# Designing a minibinder against a ribosomal protein S18-alanine N-acetyltransferase

An aspartate sits on a strand in the middle of this site, offering a negative charge beside an oily leucine. The target is ribosomal protein S18-alanine N-acetyltransferase from Pseudoclavibacter alba, possibly just one domain of it, and the binder is a 67-residue miniprotein.

Target sequence: MPALVIREARQDDLAELMRLERESFPLDAWSDTTMRRTIASPHSRMLVIDTSEPGTEPALRGYASVLAAQGSGEADVETINIDPVVRRGGWATRLLAELSTWAAERGAKQLFLEVRANGDAAIRLYESLTFEEIGRRANYYRAEGQDAIVMRASIQDVIARAEQRLIARATEPEREAMEDMQS

Starting binder: MRPGFPPERYIRQIARLFQALLRHPRADPERVRRFGEEFQRLLRGPPDREAYEDLLERLADAYDALQ

This is the structural model for those sequences.
Amino acid sequence: MPALVIREARQDDLAELMRLERESFPLDAWSDTTMRRTIASPHSRMLVIDTSEPGTEPALRGYASVLAAQGSGEADVETINIDPVVRRGGWATRLLAELSTWAAERGAKQLFLEVRANGDAAIRLYESLTFEEIGRRANYYRAEGQDAIVMRASIQDVIARAEQRLIARATEPEREAMEDMQS
Amino acid sequence: MRPGFPPERYIRQIARLFQALLRHPRADPERVRRFGEEFQRLLRGPPDREAYEDLLERLADAYDALQ
């Protein structure tokens, strides 16, 4: 595997982001406009998993974005997408840790997300990071006919638990990888 | 958030930013009132994700400008 690096998204990433987006969400992908707007927003931060090597074409293996407007005191996961070929590597946990740290610097105390009610692997991942269900929204994912579960965590608890899990992965990677699944 | 209804985060963050602006000593009360009217119209109308995103961004920009 080429080296994987987490870095801020740039507008030049749009083609790769939209490729991943359409592959992962063929029925309800974000538009190019929504992706460009999210990359540019000062109230959100988007990180990418970059697998590019020097002297080769750029390639991405995932991305995530958190919204944390100053003054709100809260943050929300806008999207998170990990290419299946790099799942089980703790990348969702790494993205959430960095984005949560950024959101905390902006004054956020709690982190919210919506997840498909039938997304057992994603729900287990979020629970492992201290998220708890606080509500449900009927038919939120209309293209799929699925309810959303609304989950919430203390942002400091997410940061601390993510660090613990990443340390554990460095010493026992096979066990930790079984828990890092999307959907 | 794959195209569809306004996610709960927009509604929640808009409401909290609106309250922060209402309480801010330097916020223009007429501008804050117009934000509130726009929010109420969006809540009563058909879902419009882009309109919620735009309102959130404008509220957040207004708050940042007072810092």
């Amino acid at each position: 595997m080429p080296a994987l690096v987490i870095r801020e998204a740039r507008q030049d990433d749009l083609a790769e982001l939209m490729r991943l987006e359409r592959e992962s969400f063929p029925l309800d992908a974000w538009s190019d406009t929504t992706m460009r707007r999210t990359i540019a927003s000062p109230h959100s931060r988007m990180l990418v998993i970059d697998t590019s090597e020097p002297g080769t074409e750029p390639a991405l293996r995932g991305y995530a974005s958190v919204l944390a407007a100053q003054g709100s005191g809260e943050a929300d996961v806008e999207t998170i997408n990990i290419d299946p070929v790099v799942r089980r590597g703790g990348w969702a946990t790494r993205l959430l840790a960095e984005l949560s740290t950024w959101a905390a610097e902006r004054g956020a105390k709690q982190l919210f997300l919506e997840v498909r009610a039938n997304g057992d692997a994603a729900i287990r991942l979020y629970e492992s990071l201290t998220f708890e269900e606080i509500g449900r929204r009927a038919n939120y994912y209309r293209a799929e006919g699925q309810d959303a579960i609304v989950m919430r965590a203390s942002i400091q608890d997410v940061i601390a638990r993510a660090e613990q899990r990443l340390i554990a992965r460095a010493t026992e990677p096979e066990r930790e990888a079984m828990e890092d699944m999307q959907s | 958030m794959r195209p569809g209804f306004p996610p709960e985060r927009y509604i929640r963050q808009i409401a909290r930013l609106f309250q922060a602006l209402l309480r801010h000593p330097r916020a223009d009360p007429e501008r804050v009132r117009r934000f509130g009217e726009e929010f109420q119209r969006l809540l009563r109308g058909p879902p419009d994700r882009e309109a919620y995103e735009d309102l959130l961004e404008r509220l957040a920009d207004a708050y940042d400008a007072l810092q």

The aspartate is the target's Asp76, and the leucine its Leu67. The binder's first helix lies across both, while its third helix runs past the target's Arg37, His43 and Gln70. Every structure and binding change here is a computational prediction, not an experimental observation. Each variant is built on the best design so far and compared with it.

1. What happens with leucine in place of the binder's Glu53? The glutamate, on the third helix, forms a salt bridge with the target's Arg37. Computed binding stays about the same, and the starting design is kept. Leucine packs against Arg37, and the binder's Glu57 gains contacts with the target's Ser41 and His43, which may offset the lost charge pair.

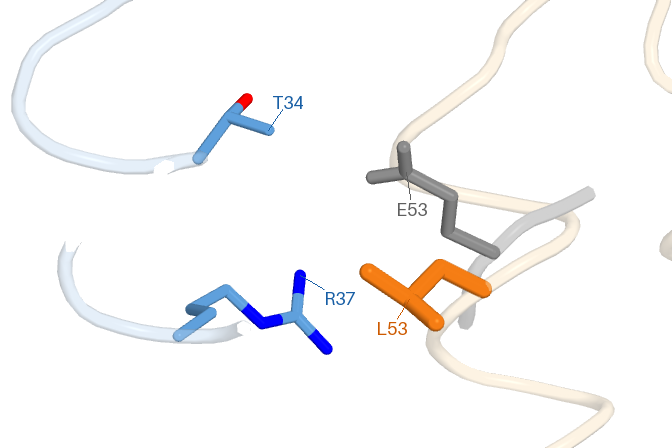
Leucine in place of Glu53, with the old side chain in gray, the new one in orange and the target's Thr34 and Arg37 in blue. Dashes in these pictures mark polar contacts in a single prediction; only those that persist from model to model count as bonds in the text.

2. How does glutamate do in place of the binder's Asp61? This third-helix aspartate hydrogen bonds to the target's His43. Predicted affinity is lower, and the mutation is dropped. The variant has no reliable placement on the target, so its contacts are unknown. With the charge unchanged, the extra length may be what suits the histidine less well.

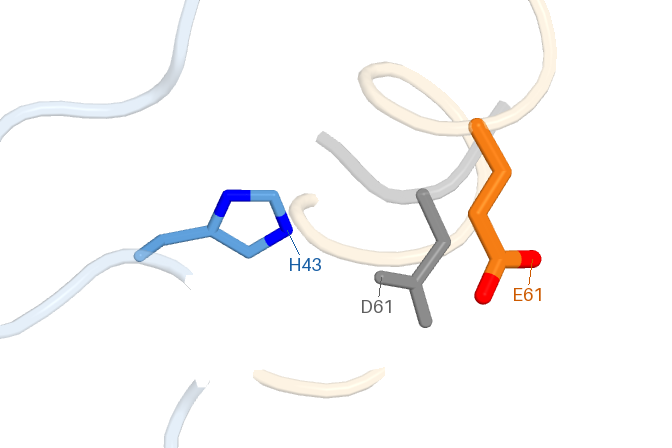
Glutamate in place of Asp61, with the target's His43.

3. What about glutamate in place of the binder's Gln13? From the first helix, the glutamine hydrogen bonds to the target's Asp76 and the backbone of Leu67 and Glu74. The modelled interaction gets much weaker, so Gln13 stays. No convincing pose emerges. Glutamate has nearly the same shape, but it cannot donate hydrogen bonds as an amide does, and it would probably be repelled by Asp76.

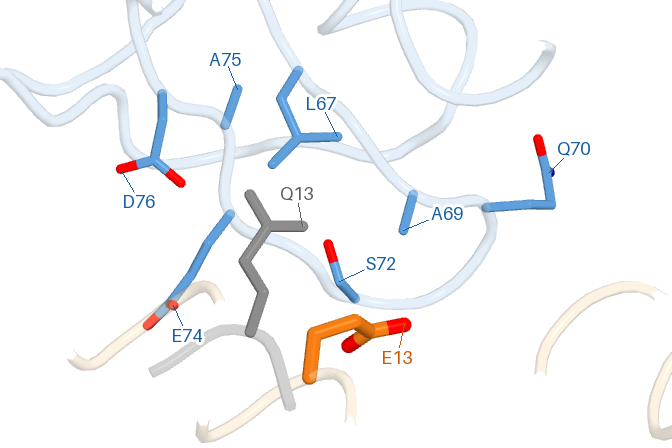
Glutamate in place of Gln13, with target residues including Leu67, Ser72, Glu74 and Asp76.

4. What does alanine do in place of the binder's Arg9? This first-helix arginine lies against the target's Leu67, Asp76 and Glu78 and forms a salt bridge with Glu114. Computed binding goes up sharply, making this the best design so far. Alanine rests on Asp76, and the binder's Arg12 takes over the bridge to Glu114 while giving up one to Glu74. A small side chain probably lets the helix settle more comfortably onto the strands.

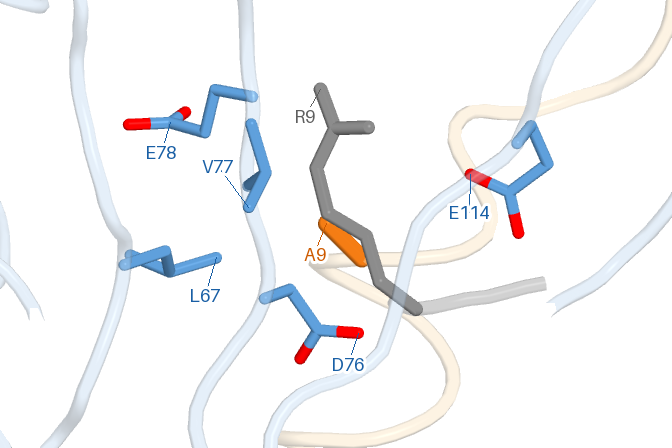
Alanine in place of Arg9, with target residues including Leu67, Asp76, Glu78 and Glu114.

5. How does the binder fare with glycine in place of Pro6, tyrosine in place of Leu56, leucine in place of Tyr63 and serine in place of Asp64? Pro6 grazes the target's Tyr140, Leu56 contacts Leu67, Tyr63 lies on Gln70 and Gly71, and Asp64 brushes Gln70. The variant is expected to be a weaker binder and is set aside. The pose shifts: the new glycine's backbone hydrogen bonds to Tyr140, the tyrosine meets Leu67, and the leucine lies on Gly71 and Ser72. No single mutation can be blamed.

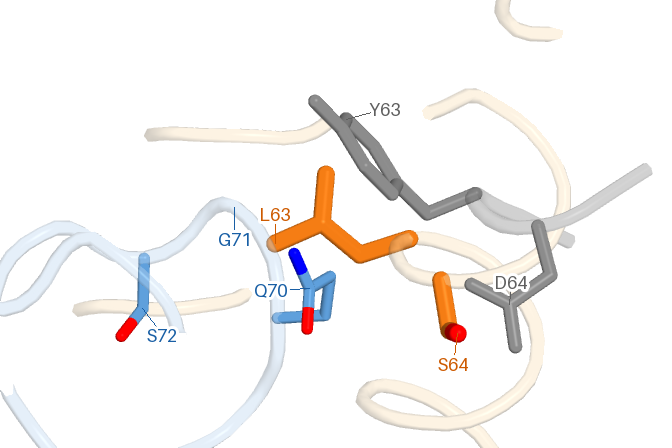
Leucine in place of Tyr63 and serine in place of Asp64, with the target's Gln70, Gly71 and Ser72.

6. What follows from giving the binder aspartate in place of Gly4, tyrosine in place of Gln13, glutamate in place of Asp54 and phenylalanine in place of Tyr63? Gly4 skims the target's Tyr140, Gln13 hydrogen bonds around Ser72 and Asp76, Asp54 pairs with Arg37, and Tyr63 covers Gln70 and Gly71. Predicted affinity is far lower, and none is kept. The pose is too uncertain to read. Losing Gln13 is a plausible cause, given variant 3, but the other mutations may contribute.

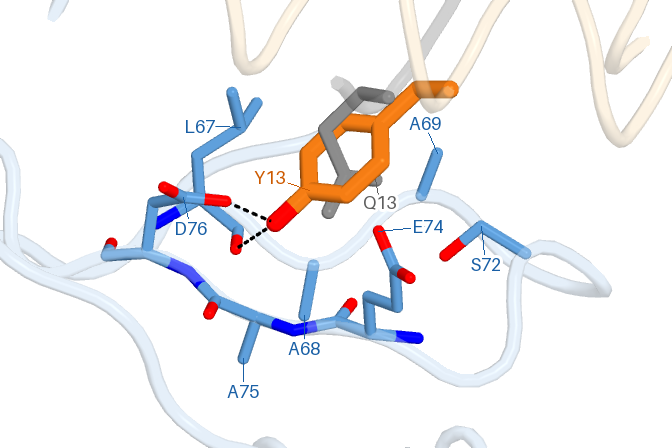
Tyrosine in place of Gln13, with target residues including Leu67, Ala69, Ser72 and Asp76.

7. Suppose the binder has tryptophan in place of Glu8, arginine in place of Gln13, methionine in place of Glu50 and asparagine in place of Asp64? Glu8 pairs with the target's Arg137 and lies close to Glu114, Gln13 bonds to Asp76 and nearby backbone, Glu50 leans on Arg37, and Asp64 hardly reaches Gln70. Computed binding goes down steeply, and the variant is discarded. It finds no dependable pose. Arginine may be too long for the glutamine's hydrogen bonds, though its effect cannot be separated from the rest.

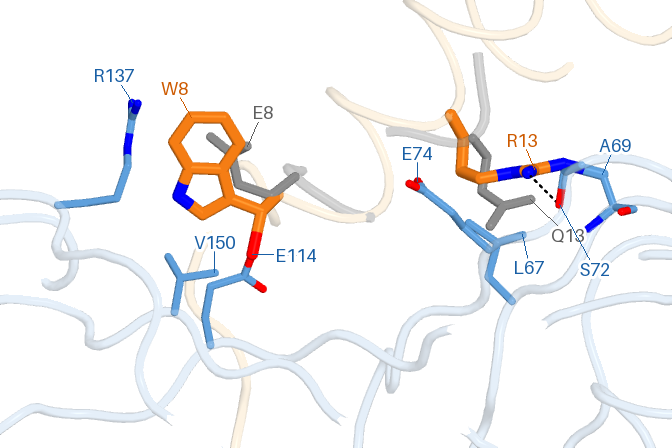
Arginine in place of Gln13 and tryptophan in place of Glu8, with target residues including Leu67, Glu74, Glu114 and Arg137.

8. What comes of tyrosine in place of the binder's Ala9? The alanine sits against the target's Asp76. The modelled interaction gets far weaker, so alanine remains. The tyrosine contacts both Asp76 and Glu78, but the binder's Gln13 loses its bond to the target's Ala69 backbone, and its Leu17 leaves Ser72. Tyrosine and arginine both trail alanine here, which suggests there is little room for bulk.

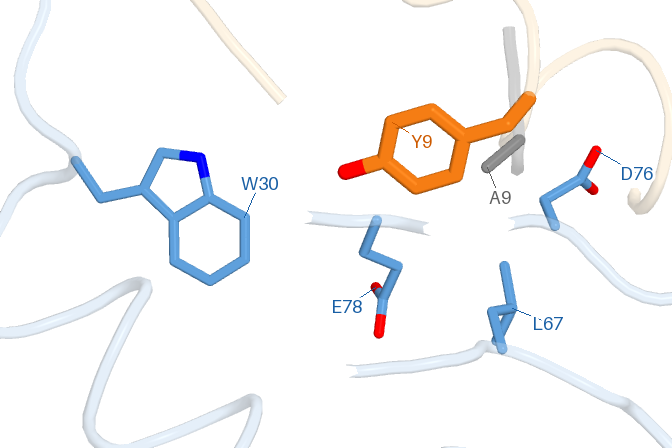
Tyrosine in place of Ala9, with the target's Trp30, Leu67, Asp76 and Glu78.

9. How does the binder respond to isoleucine in place of Phe5, glutamate in place of Tyr10, leucine in place of Arg12 and aspartate in place of Glu53? Phe5 just reaches the target's Tyr140, Tyr10 rests on Leu67, Arg12 bridges to Asp76 and Glu114, and Glu53 pairs with Arg37. This is expected to be a much weaker binder, and it goes no further. Its placement is uncertain. Removing a positive charge and adding a negative one beside the target's acidic strands could explain the drop, although neither change is tested alone.

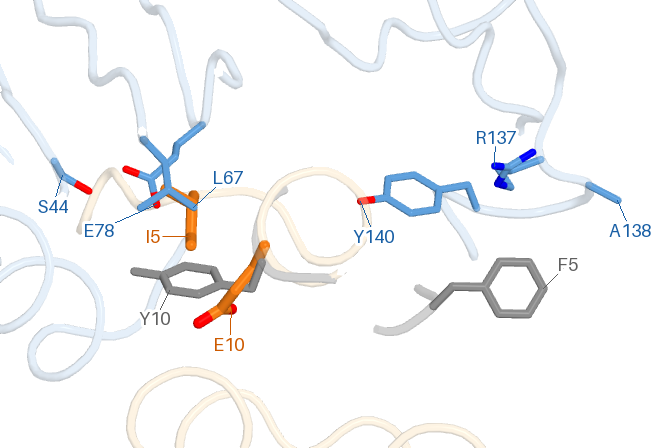
Isoleucine in place of Phe5 and glutamate in place of Tyr10, laid onto the earlier design's pose, with target residues including Leu67, Glu78 and Tyr140.

10. And if the binder takes serine in place of Pro7, isoleucine in place of Ala20, aspartate in place of Glu53 and lysine in place of Tyr63? Pro7 and Ala20 only skim the target's Tyr140 and Gly71, respectively, while Glu53 pairs with Arg37 and Tyr63 lies on Gln70 and Gly71. Predicted affinity is much lower, and the set is dropped. The new aspartate bonds to Ser41 and His43, and the lysine keeps only Gly71. The binder's Asp54 also loses Arg37, hinting that the third helix has slipped, for reasons the group obscures.

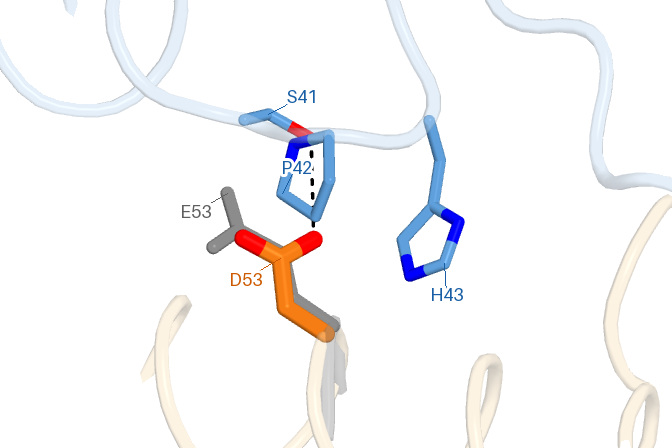
Aspartate in place of Glu53, with the old binder laid onto the new pose beside the target's Ser41, Pro42 and His43.

11. What is the effect of leucine in place of the binder's Asp64? The aspartate, late in the third helix, scarcely meets the target's Gln70. Computed binding goes down, so Asp64 is retained. Leucine does pack against Gln70, but the binder's Tyr63 loses its own contact there. The mutation may simply trade one contact for a less useful one.

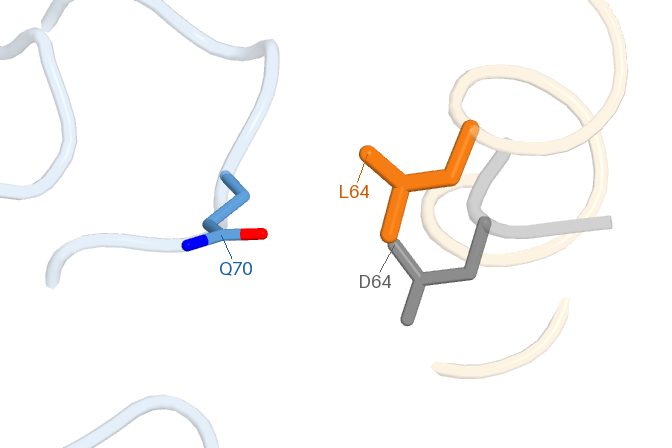
Leucine in place of Asp64, with the target's Gln70.

12. Where does arginine in place of the binder's Phe5 lead? The phenylalanine, in the loop before the first helix, makes only glancing contact with the target's Tyr140. The modelled interaction gets stronger, and this becomes the best design so far. Arginine forms a salt bridge with Asp28 and lies against Tyr140 and Tyr141, while the binder's Pro6 settles onto Tyr140. A long, positive side chain seems to suit a patch combining an acid with aromatic rings.

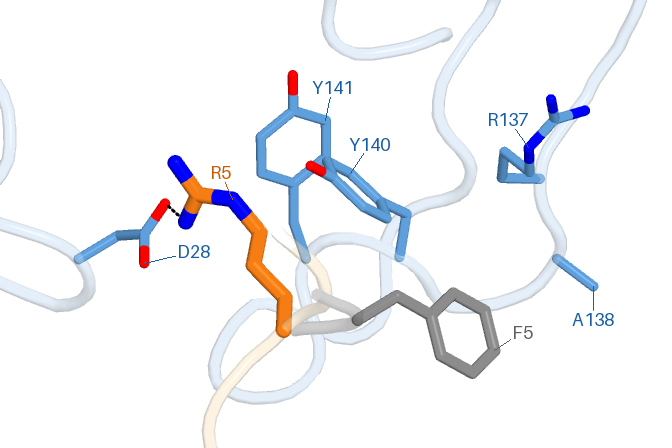
Arginine in place of Phe5, with target residues including Asp28, Tyr140 and Tyr141.

13. What happens when the binder has leucine in place of both Glu8 and Tyr10, isoleucine in place of Leu17 and tyrosine in place of Leu56? Glu8 pairs with the target's Arg137 but sits near the like charge of Glu114. Tyr10 and Leu56 touch the target's Leu67, and Leu17 touches Gly71 and Ser72. Predicted affinity is higher, and all are carried forward. Leu8 packs against Glu114, Arg137 and Tyr140, Leu10 keeps Leu67, and Ile17 also reaches Ala69. Tyr56 keeps Leu67 and hydrogen bonds to the backbone of His43 and Ala69. Less repulsion and fuller packing may both help, but the credit belongs to the group: Tyr56 was also in variant 5.

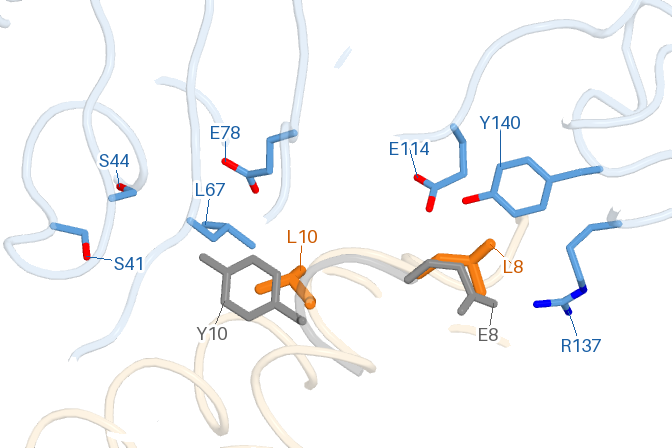
Leucines in place of Glu8 and Tyr10, with target residues including Leu67, Glu114, Arg137 and Tyr140.

14. How does the binder do with methionine in place of Arg5, arginine in place of Leu8, asparagine in place of Leu10 and tyrosine in place of Glu53? Arg5 pairs with the target's Asp28, Leu8 lies on Glu114, Arg137 and Tyr140, Leu10 contacts Leu67, and Glu53 bonds to Thr34 and Arg37. Computed binding goes down a long way, and none is adopted. The tyrosine packs on Arg37, but the other new side chains hardly reach the target. The pose shifts and the binder's Arg12 loses Glu114, suggesting that this end of the first helix has loosened.

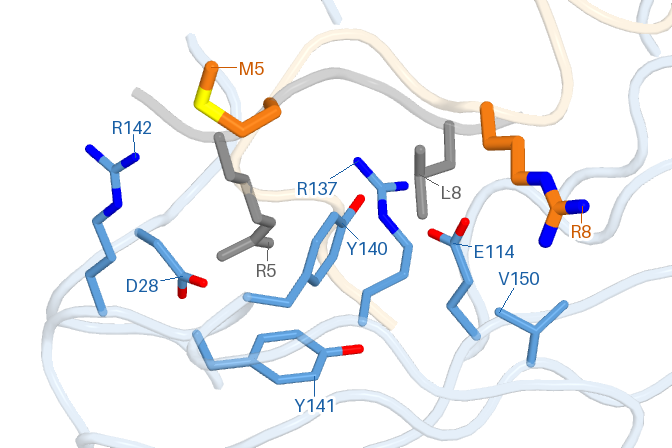
Methionine in place of Arg5 and arginine in place of Leu8, with target residues including Asp28, Glu114, Arg137 and Tyr140.

15. What about isoleucine in place of the binder's Leu8? The leucine nestles against the target's Glu114, Arg137 and Tyr140. The variant is expected to be a weaker binder, so leucine stays. Isoleucine touches the same residues, and those contacts do not explain the difference. Its branching near the backbone may nudge the helix, since the binder's Gln13 loses a bond to the target's Leu67 backbone and its Ile17 leaves Gly71.

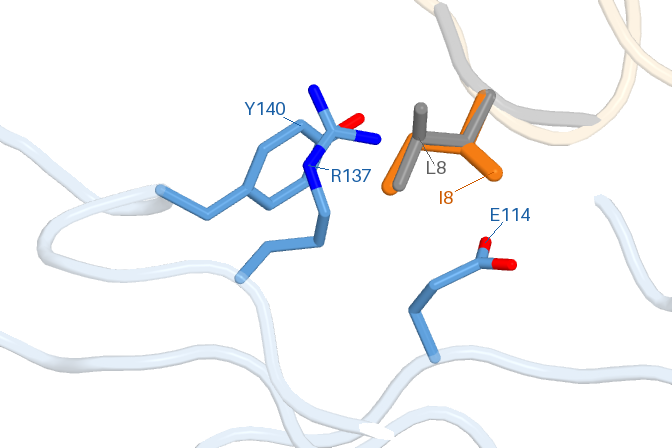
Isoleucine in place of Leu8, with the target's Glu114, Arg137 and Tyr140.

16. What does arginine do in place of the binder's Tyr56? The tyrosine packs against the target's His43, Leu67 and Ala69 and hydrogen bonds to the backbone of His43 and Ala69. The modelled interaction gets much weaker, and tyrosine is kept. Arginine retains only the packing on His43. A flexible, charged side chain is probably a poor fit for this partly oily spot, where tyrosine and the original leucine both reach Leu67.

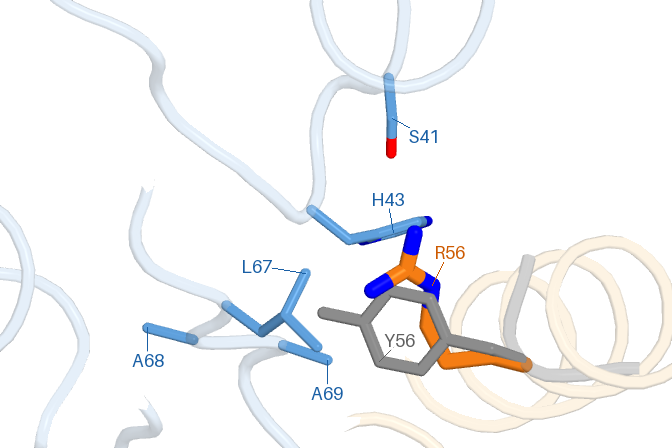
Arginine in place of Tyr56, with target residues including His43, Leu67 and Ala69.

The best design overall is variant 13, with a confidently modelled interface and a far higher predicted affinity than the starting binder. It carries Arg5, Leu8, Ala9, Leu10, Ile17 and Tyr56.

Final binder: MRPGRPPLALIRQIARIFQALLRHPRADPERVRRFGEEFQRLLRGPPDREAYEDLYERLADAYDALQ

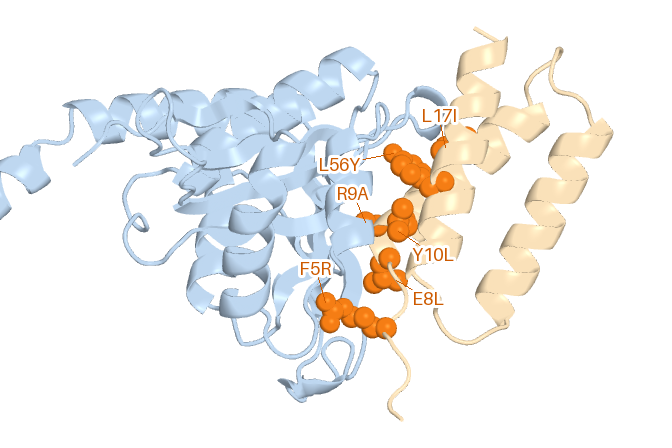
The whole final complex, with the target in pale blue, the binder in pale orange and the side chains that differ from the start as orange spheres.

So what does this target want? On the binder's first helix, the predictions favor a small residue at position 9 and glutamine at 13, whose amide bonds to the target's Asp76 and nearby backbone. The binder's Arg12 and Arg16 supply positive charge to that acidic surface, though neither is tested alone. In the preceding loop, arginine at position 5 is favored for reaching the target's Asp28, Tyr140 and Tyr141, and at position 8 leucine is preferred to isoleucine. Nonpolar side chains at 10 and 17 have support only as part of a group.

On the binder's third helix, the predictions favor tyrosine over arginine at 56, against the target's His43, Leu67 and Ala69, and aspartate over glutamate at 61, beside His43. Position 53 accepts either glutamate or leucine next to the target's Arg37. They argue against bulk at binder position 9, an acid at 13 and a leucine at 64 that competes with its neighbor for the target's Gln70.